# Designing a nanobody against the regulator GlvR

The target is GlvR, a helix-turn-helix transcriptional regulator from Thomasclavelia ramosa; the sequence here may cover just one domain. The site consists of helices and loops in its N-terminal half, with aliphatic and aromatic side chains interspersed with polar and charged ones. The binder is a 126-residue nanobody, numbered sequentially rather than by an antibody scheme.

Target sequence: MLINQLDDEIIKNLSQSELYILHYVYDHPDEVIDMSIQELAKAVAFSSATILRFCKKLNFSGFAEFKFALKQQNKEIANLKKPISSMDSITSLYDDID

Starting nanobody: QVQLVESGGGLVQAGDSLRLSCAASGRTFNTLGSGWFRQALGKEREFVAVIIWVIDYTYYTDSVKGRFTISRDNAKNTVYLQMNSLKPEDTAVYYCARNDFDPPPDGSGIDFKTYWGQGTQVTVSS

In silico complex, binder last:
């Protein structure tokens, strides 16, 4: 989970560029998971090296691990916001409890 | 071009509460974050609290944790600092700050802007 990597020490040490990358990722979560590091670098107007430094500051080994954490976060956010009326069955409600 | 106006300061007694407001006016842009800083007489300006806009993450200096709360109202373009259990050492001029970004991403790079308010005095007597 990307959110699990955010704490006071990380946040206070982000550069302005890295904070913008974080903003972009949260504003475009479904697009970023399908981007290469070069595509994201172009989208935020920074280098791929800057993207990699951002990922490492968040304690990921690289962009692939960062995207995996983002993809898992997107799934959990989507599940938490899903209306009950859009669930498949009453059994699905019991699965959410576990 | 953005103007920040702090309000809510004053003279209070130890243990009292105050709420500071920082209203942004003028041309509004995308916000990376906003924060509060303070400067006591004869001291350097120090960080108090920050809110990171997109994730609603708050971070505080150690001496105010558990007593101060930063919050925002996006509709009013306003950031607040709720200060509870005030102590004489909280006496300072409090400044709000705001980090915005403005240029559209047309491949020309991102322009970052930092704005400061003029400050509001908070005085806490024993």
């Amino acid at each position: 989970m990307l959110i699990n990597q955010l704490d006071d020490e990380i946040i206070k040490n982000l550069s302005q560029s890295e904070l913008y990358i974080l903003h972009y990722v949260y504003d475009h979560p479904d697009e970023v998971i399908d981007m290469s590091i070069q595509e994201l670098a172009k989208a935020v107007a920074f280098s791929s090296a800057t993207i990699l430094r951002f990922c490492k500051k968040l304690n990921f080994s690289g962009f692939a691990e960062f995207k995996f954490a983002l993809k898992q976060q997107n799934k959990e956010i989507a599940n938490l916001k899903k209306p009950i009326s859009s669930m498949d069955s009453i059994t699905s409600l019991y699965d959410d409890i576990d | 071009q953005v103007q920040l106006v702090e309000s809510g300061g004053g003279l209070v007694q130890a243990g009292d509460s105050l709420r500071l407001s920082c209203a942004a006016s003028g041309r509004t842009f995308n916000t990376l974050g906003s924060g509060w800083f303070r400067q006591a007489l004869g001291k350097e300006r120090e960080f108090v609290a920050v809110i990171i806009w997109v994730i609603d993450y708050t971070y505080y200096t150690d001496s105010v944790k558990g007593r101060f709360t930063i919050s925002r109202d996006n509709a009013k373009n306003t950031v607040y600092l709720q200060m509870n259990s005030l102590k004489p050492e909280d006496t300072a001029v409090y400044y709000c700050a705001r980090n915005d970004f403005d240029p559209p991403p047309d491949g020309s790079g991102i322009d970052f802007k930092t704005y400061w308010g003029q400050g509001t005095q908070v005085t806490v007597s024993s």

All structures and binding changes below are computational predictions, not measurements. Each trial modifies the best design so far, the incumbent, and is judged against it.

## The CDR3 and CDR2 contacts

The first trial is Asn99Leu, in CDR3, and it is predicted to reduce binding sharply. The binder's Asn99 only grazes target Gln16, yet with leucine the model cannot place the nanobody reliably. So light a contact hardly explains the loss, though the amide may also help shape the loop.

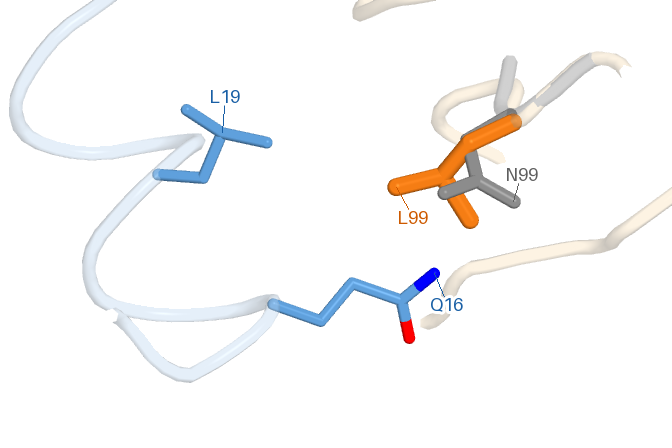
Asn99Leu laid onto the earlier pose near target Gln16 and Leu19, with the old side chain gray, the new one orange and target residues blue. Here and below, any dashes link polar atoms that lie close in one sampled model; the discussion ignores those that don't recur across predictions.

Next to the incumbent, the Ile110Lys variant is expected to bind worse. Ile110, also in CDR3, rests against target Tyr20 and Phe46. Lysine makes no lasting contact, and the nanobody shifts. A flexible, charged side chain is probably a poor partner for these aromatic rings.

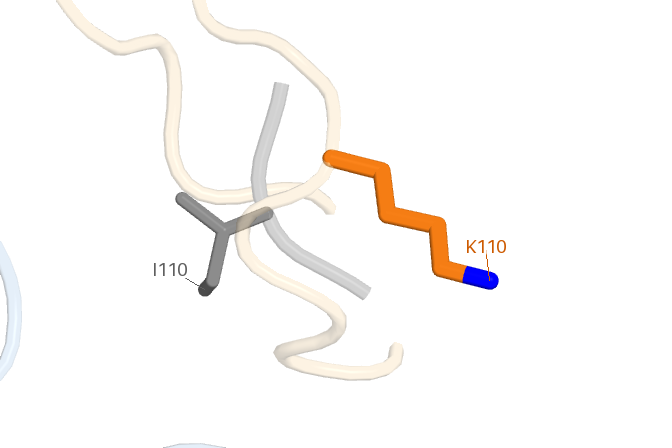
Ile110Lys, with the old binder laid onto the new pose and no target residue near enough to draw.

With Tyr57Gly in CDR2, predicted binding stays about the same. Tyr57 packs against target Asp7 and Ile11 and hydrogen-bonds to Asp8, including its backbone, and glycine gives all that up. However, the pose moves: binder Ile55 reaches target Ile3, while binder Tyr59 leaves target Lys12 to pack on Leu6 and hydrogen-bond to its backbone. These new contacts may offset the loss. The starting design remains the incumbent.

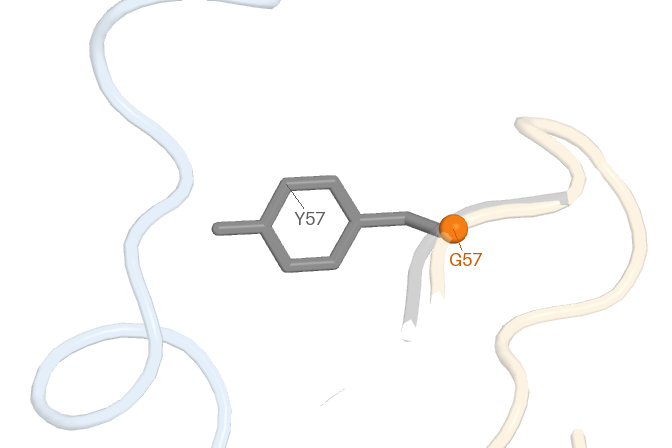
Tyr57Gly, with the old binder laid onto the new pose and no target residue close enough to show.

What Phe101Tyr produces is much weaker predicted binding. Phe101 in CDR3 lies against target Tyr20 and His23, whereas the tyrosine variant has no convincing pose. The only addition is a hydroxyl, which suggests that this spot has little room or no polar partner for it.

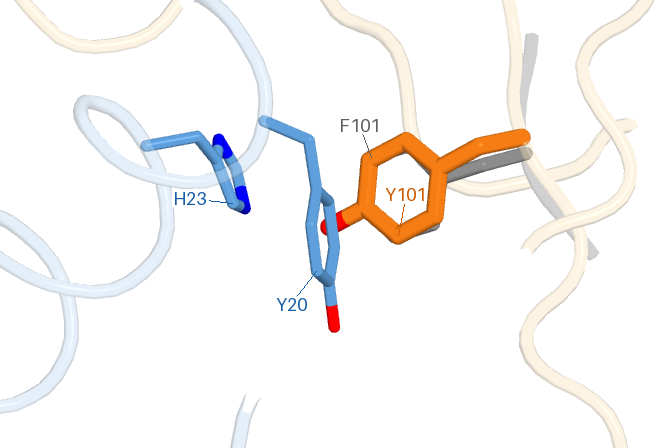
Phe101Tyr beside target Tyr20 and His23.

## The loops along the target's Tyr20 helix

Pro103Val, in CDR3, improves predicted binding. The proline has no persistent contact with the target, while valine brushes Tyr20. That small nonpolar contact may help, as may freeing the backbone from proline's ring. The variant becomes the incumbent.

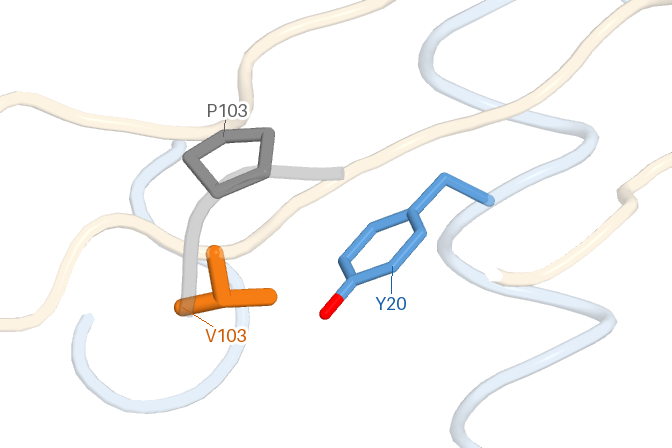
Pro103Val near target Tyr20.

A variant combining Gly33Ala, Val54Ala and Ile110Pro is modelled to bind better than the incumbent. In CDR1, Ala33 lightly touches target Leu19, where glycine had no regular contact. In CDR2, Ala54 keeps valine's packing on target His23 but loses Tyr26. In CDR3, Pro110 sits against target Tyr20 and Phe46 as isoleucine did. Proline offers a nonpolar surface to aromatic rings and can stiffen a loop, but no single substitution can be credited here. All three are carried forward.

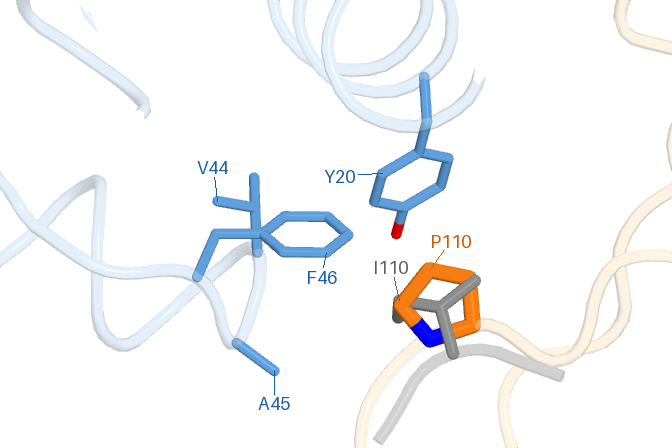
Ile110Pro with target Tyr20, Val44, Ala45 and Phe46.

## The Asp8 region and the aromatic patch

With Tyr59Lys in CDR2, predicted binding deteriorates badly. Tyr59 packs on target Asp8 and Lys12, whereas the lysine only skims Lys12. The salt bridge from the binder's framework Lys65 to Asp8 also disappears. A positive charge might seem attractive near Asp8, but it removes the ring's packing surface and probably sits uneasily beside Lys12.

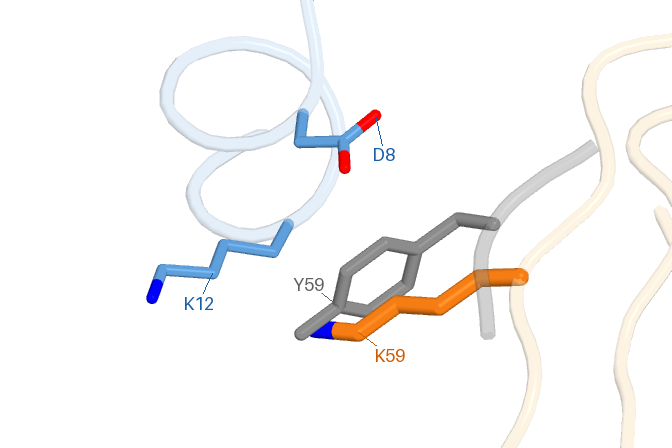
Tyr59Lys between target Asp8 and Lys12.

Phe101Ile leads to far weaker predicted binding. The phenyl ring's packing on target Tyr20 and His23 gives way to a complex the model cannot settle on. Isoleucine is hydrophobic too, so the flat shape of the ring seems to matter.

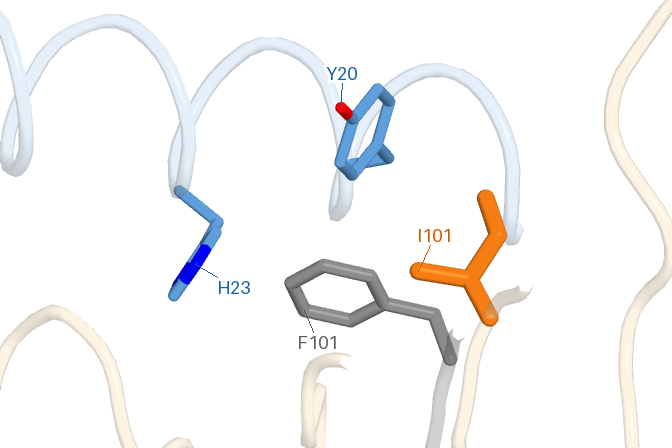
Phe101Ile facing target Tyr20 and His23.

What Tyr57Leu does to predicted binding is reduce it heavily. In the incumbent, Tyr57 packs on target Asp7, Asp8 and Ile11 and hydrogen-bonds to Asp8; leucine manages just a glancing contact with Leu6. Lost tyrosine contacts cannot be the whole story, since glycine was tolerated in the starting design. Perhaps leucine, or the changed background, prevents the compensating shift seen with glycine.

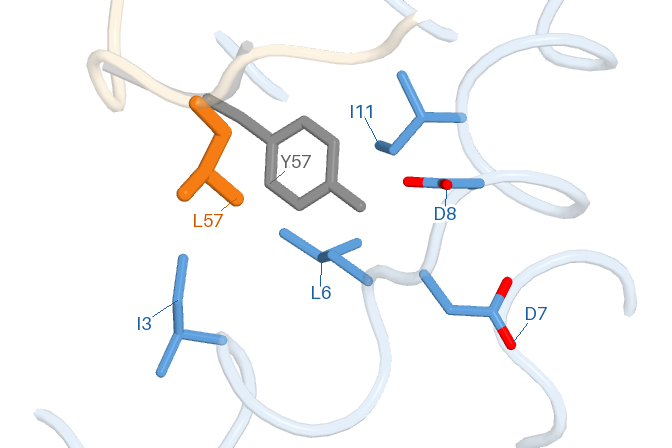
Tyr57Leu among target Ile3, Leu6, Asp7, Asp8 and Ile11.

Next to the incumbent, the Pro110Ser variant is expected to bind far worse. Proline packs on target Tyr20 and Phe46, while serine leaves the docking uncertain. Taken with the lysine result, this suggests the position needs a nonpolar surface, which isoleucine and proline both supply.

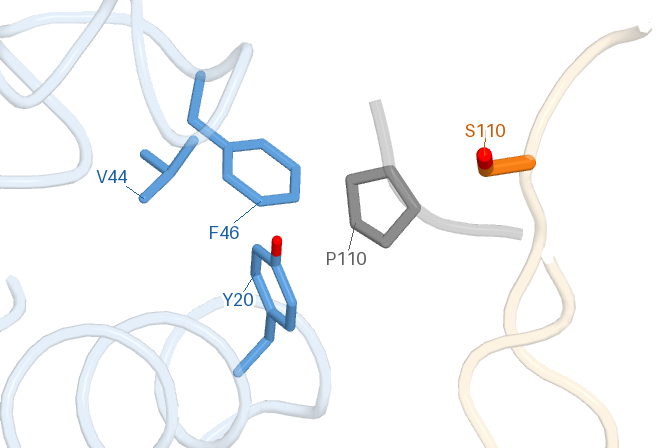
Pro110Ser laid onto the earlier pose near target Tyr20, Val44 and Phe46.

## CDR1 and the neighbouring loops

With Asn30Glu in CDR1, predicted binding is essentially unchanged. Neither side chain has a sustained contact with the target, so the new charge presumably has little to gain or disturb. The incumbent keeps Asn30.

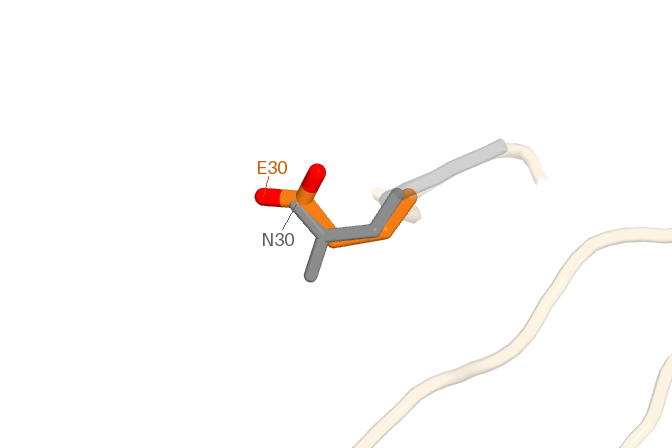
Asn30Glu, with no target residue within drawing range.

Phe101Leu produces much weaker modelled binding. Again, the ring's contacts with target Tyr20 and His23 go, and no trustworthy pose emerges. Leucine branches differently from isoleucine but fares similarly. With the tyrosine result, this points to a close fit for an unsubstituted aromatic ring.

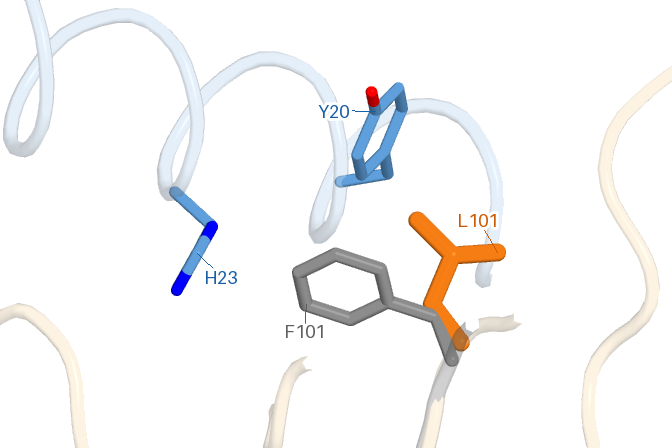
Phe101Leu next to target Tyr20 and His23.

Together, Ile52Leu, Tyr57Phe and Phe101Ile reduce predicted binding severely. In the incumbent, CDR2's Ile52 packs on target Ile11 and Leu19, Tyr57 hydrogen-bonds to Asp8, and Phe101 meets Tyr20 and His23. The variant has no dependable pose. Phe101Ile does that on its own, so the trial says little about leucine at 52 or the missing hydroxyl at 57.

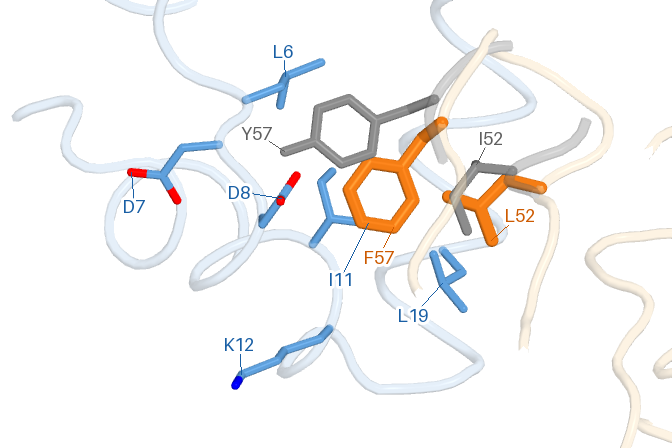
Tyr57Phe and Ile52Leu with target Leu6, Asp7, Asp8, Ile11, Lys12 and Leu19.

## Around the target's Asp8, Gln16 and Tyr26

The Tyr59Ser variant is predicted to bind worse than the incumbent. Serine forms a hydrogen bond to target Asp8 but gives up tyrosine's packing on Asp8 and Lys12. The bond apparently does not repay the lost surface. The penalty is milder than with lysine, perhaps because serine brings no charge close to Lys12.

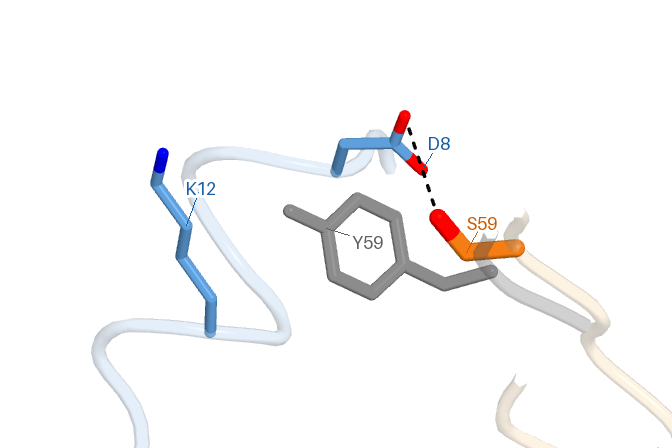
Tyr59Ser near target Asp8 and Lys12.

With Tyr57Asn, Asn99Gln and Pro110Asn combined, predicted binding falls steeply. The substitutions replace the ring at target Asp8, lengthen the amide that in this incumbent hydrogen-bonds to Gln16, and put a polar group against Tyr20 and Phe46. The model finds no reliable arrangement. Asn110 fits the pattern of polar residues faring poorly there, but the individual effects cannot be separated.

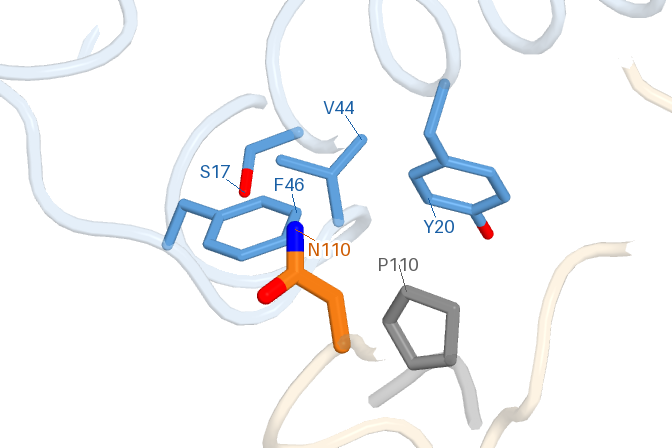
Pro110Asn laid onto the earlier pose near target Ser17, Tyr20, Val44 and Phe46.

What Phe112Tyr produces is far weaker predicted binding. Phe112 in CDR3 packs on target Gln16, Tyr20 and Phe46; tyrosine retains the first two and loses Phe46. The hydroxyl may be awkward to accommodate, although the modest change in contacts does not fully explain such a large drop.

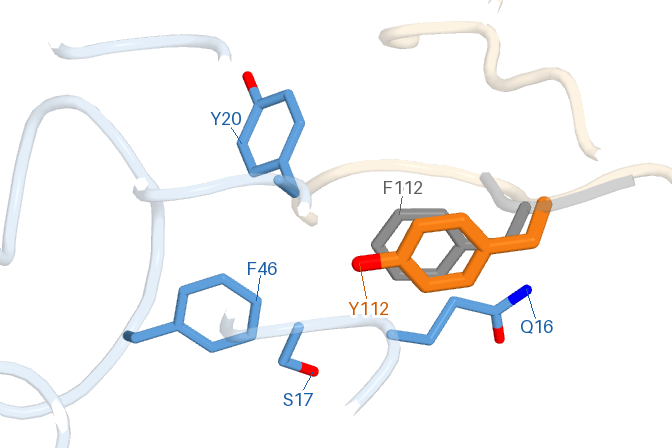
Phe112Tyr with target Gln16, Ser17, Tyr20 and Phe46.

Ile55Leu, in CDR2, improves predicted binding. Isoleucine packs on target Ile3 and Tyr26, while leucine keeps Tyr26 and exchanges Ile3 for Leu22. The two side chains are isomers, so the gain probably comes from shape, with the branch farther from the backbone fitting this helix better. The substitution is kept.

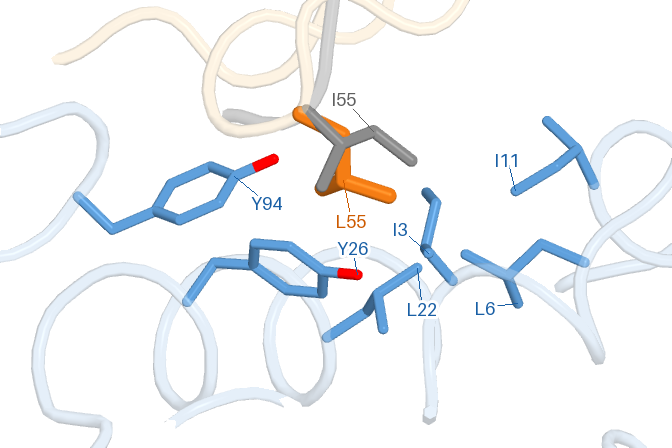
Ile55Leu among target Ile3, Leu6, Ile11, Leu22, Tyr26 and Tyr94.

## The resulting interface

The best design overall carries Gly33Ala, Val54Ala, Ile55Leu, Pro103Val and Ile110Pro. It is predicted to bind far better than the starting nanobody, and its interface is modelled with confidence.

Final nanobody: QVQLVESGGGLVQAGDSLRLSCAASGRTFNTLASGWFRQALGKEREFVAVIIWALDYTYYTDSVKGRFTISRDNAKNTVYLQMNSLKPEDTAVYYCARNDFDVPPDGSGPDFKTYWGQGTQVTVSS

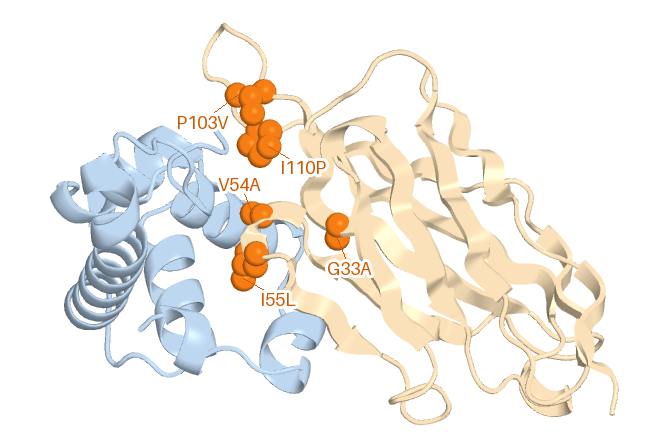
The whole final complex, with the target pale blue, the binder pale orange and side chains that differ from the start as orange spheres.

## What the target wants from a binder

The predictions favor nonpolar, closely fitting side chains around target Tyr20. That means phenylalanine at binder position 101, against Tyr20 and His23, and proline or isoleucine at 110, against Tyr20 and Phe46. Phenylalanine is also preferred at 112, against Gln16 and Tyr20; its Phe46 contact is absent from the final model, so that contact seems dispensable. Nearby, the predictions favor valine at 103 and asparagine at 99, which hydrogen-bonds to target Gln16.

Around target Asp8, they favor keeping the binder's Tyr59 for packing and Tyr57 for packing and hydrogen bonds, though glycine at 57 was tolerated in the starting design with a shifted pose. Leucine at 55 suits target Leu22 and Tyr26. The binder's Leu32 and Ile52 pack on target Leu19, and its Lys65 pairs with Asp8, but none was varied alone. The alanines at 33 and 54 are supported only as a package with Pro110.

The predictions argue against polar or charged residues at 110, an added hydroxyl at 101 or 112, leucine or isoleucine at 101, leucine at 57 or 99, and lysine or serine at 59.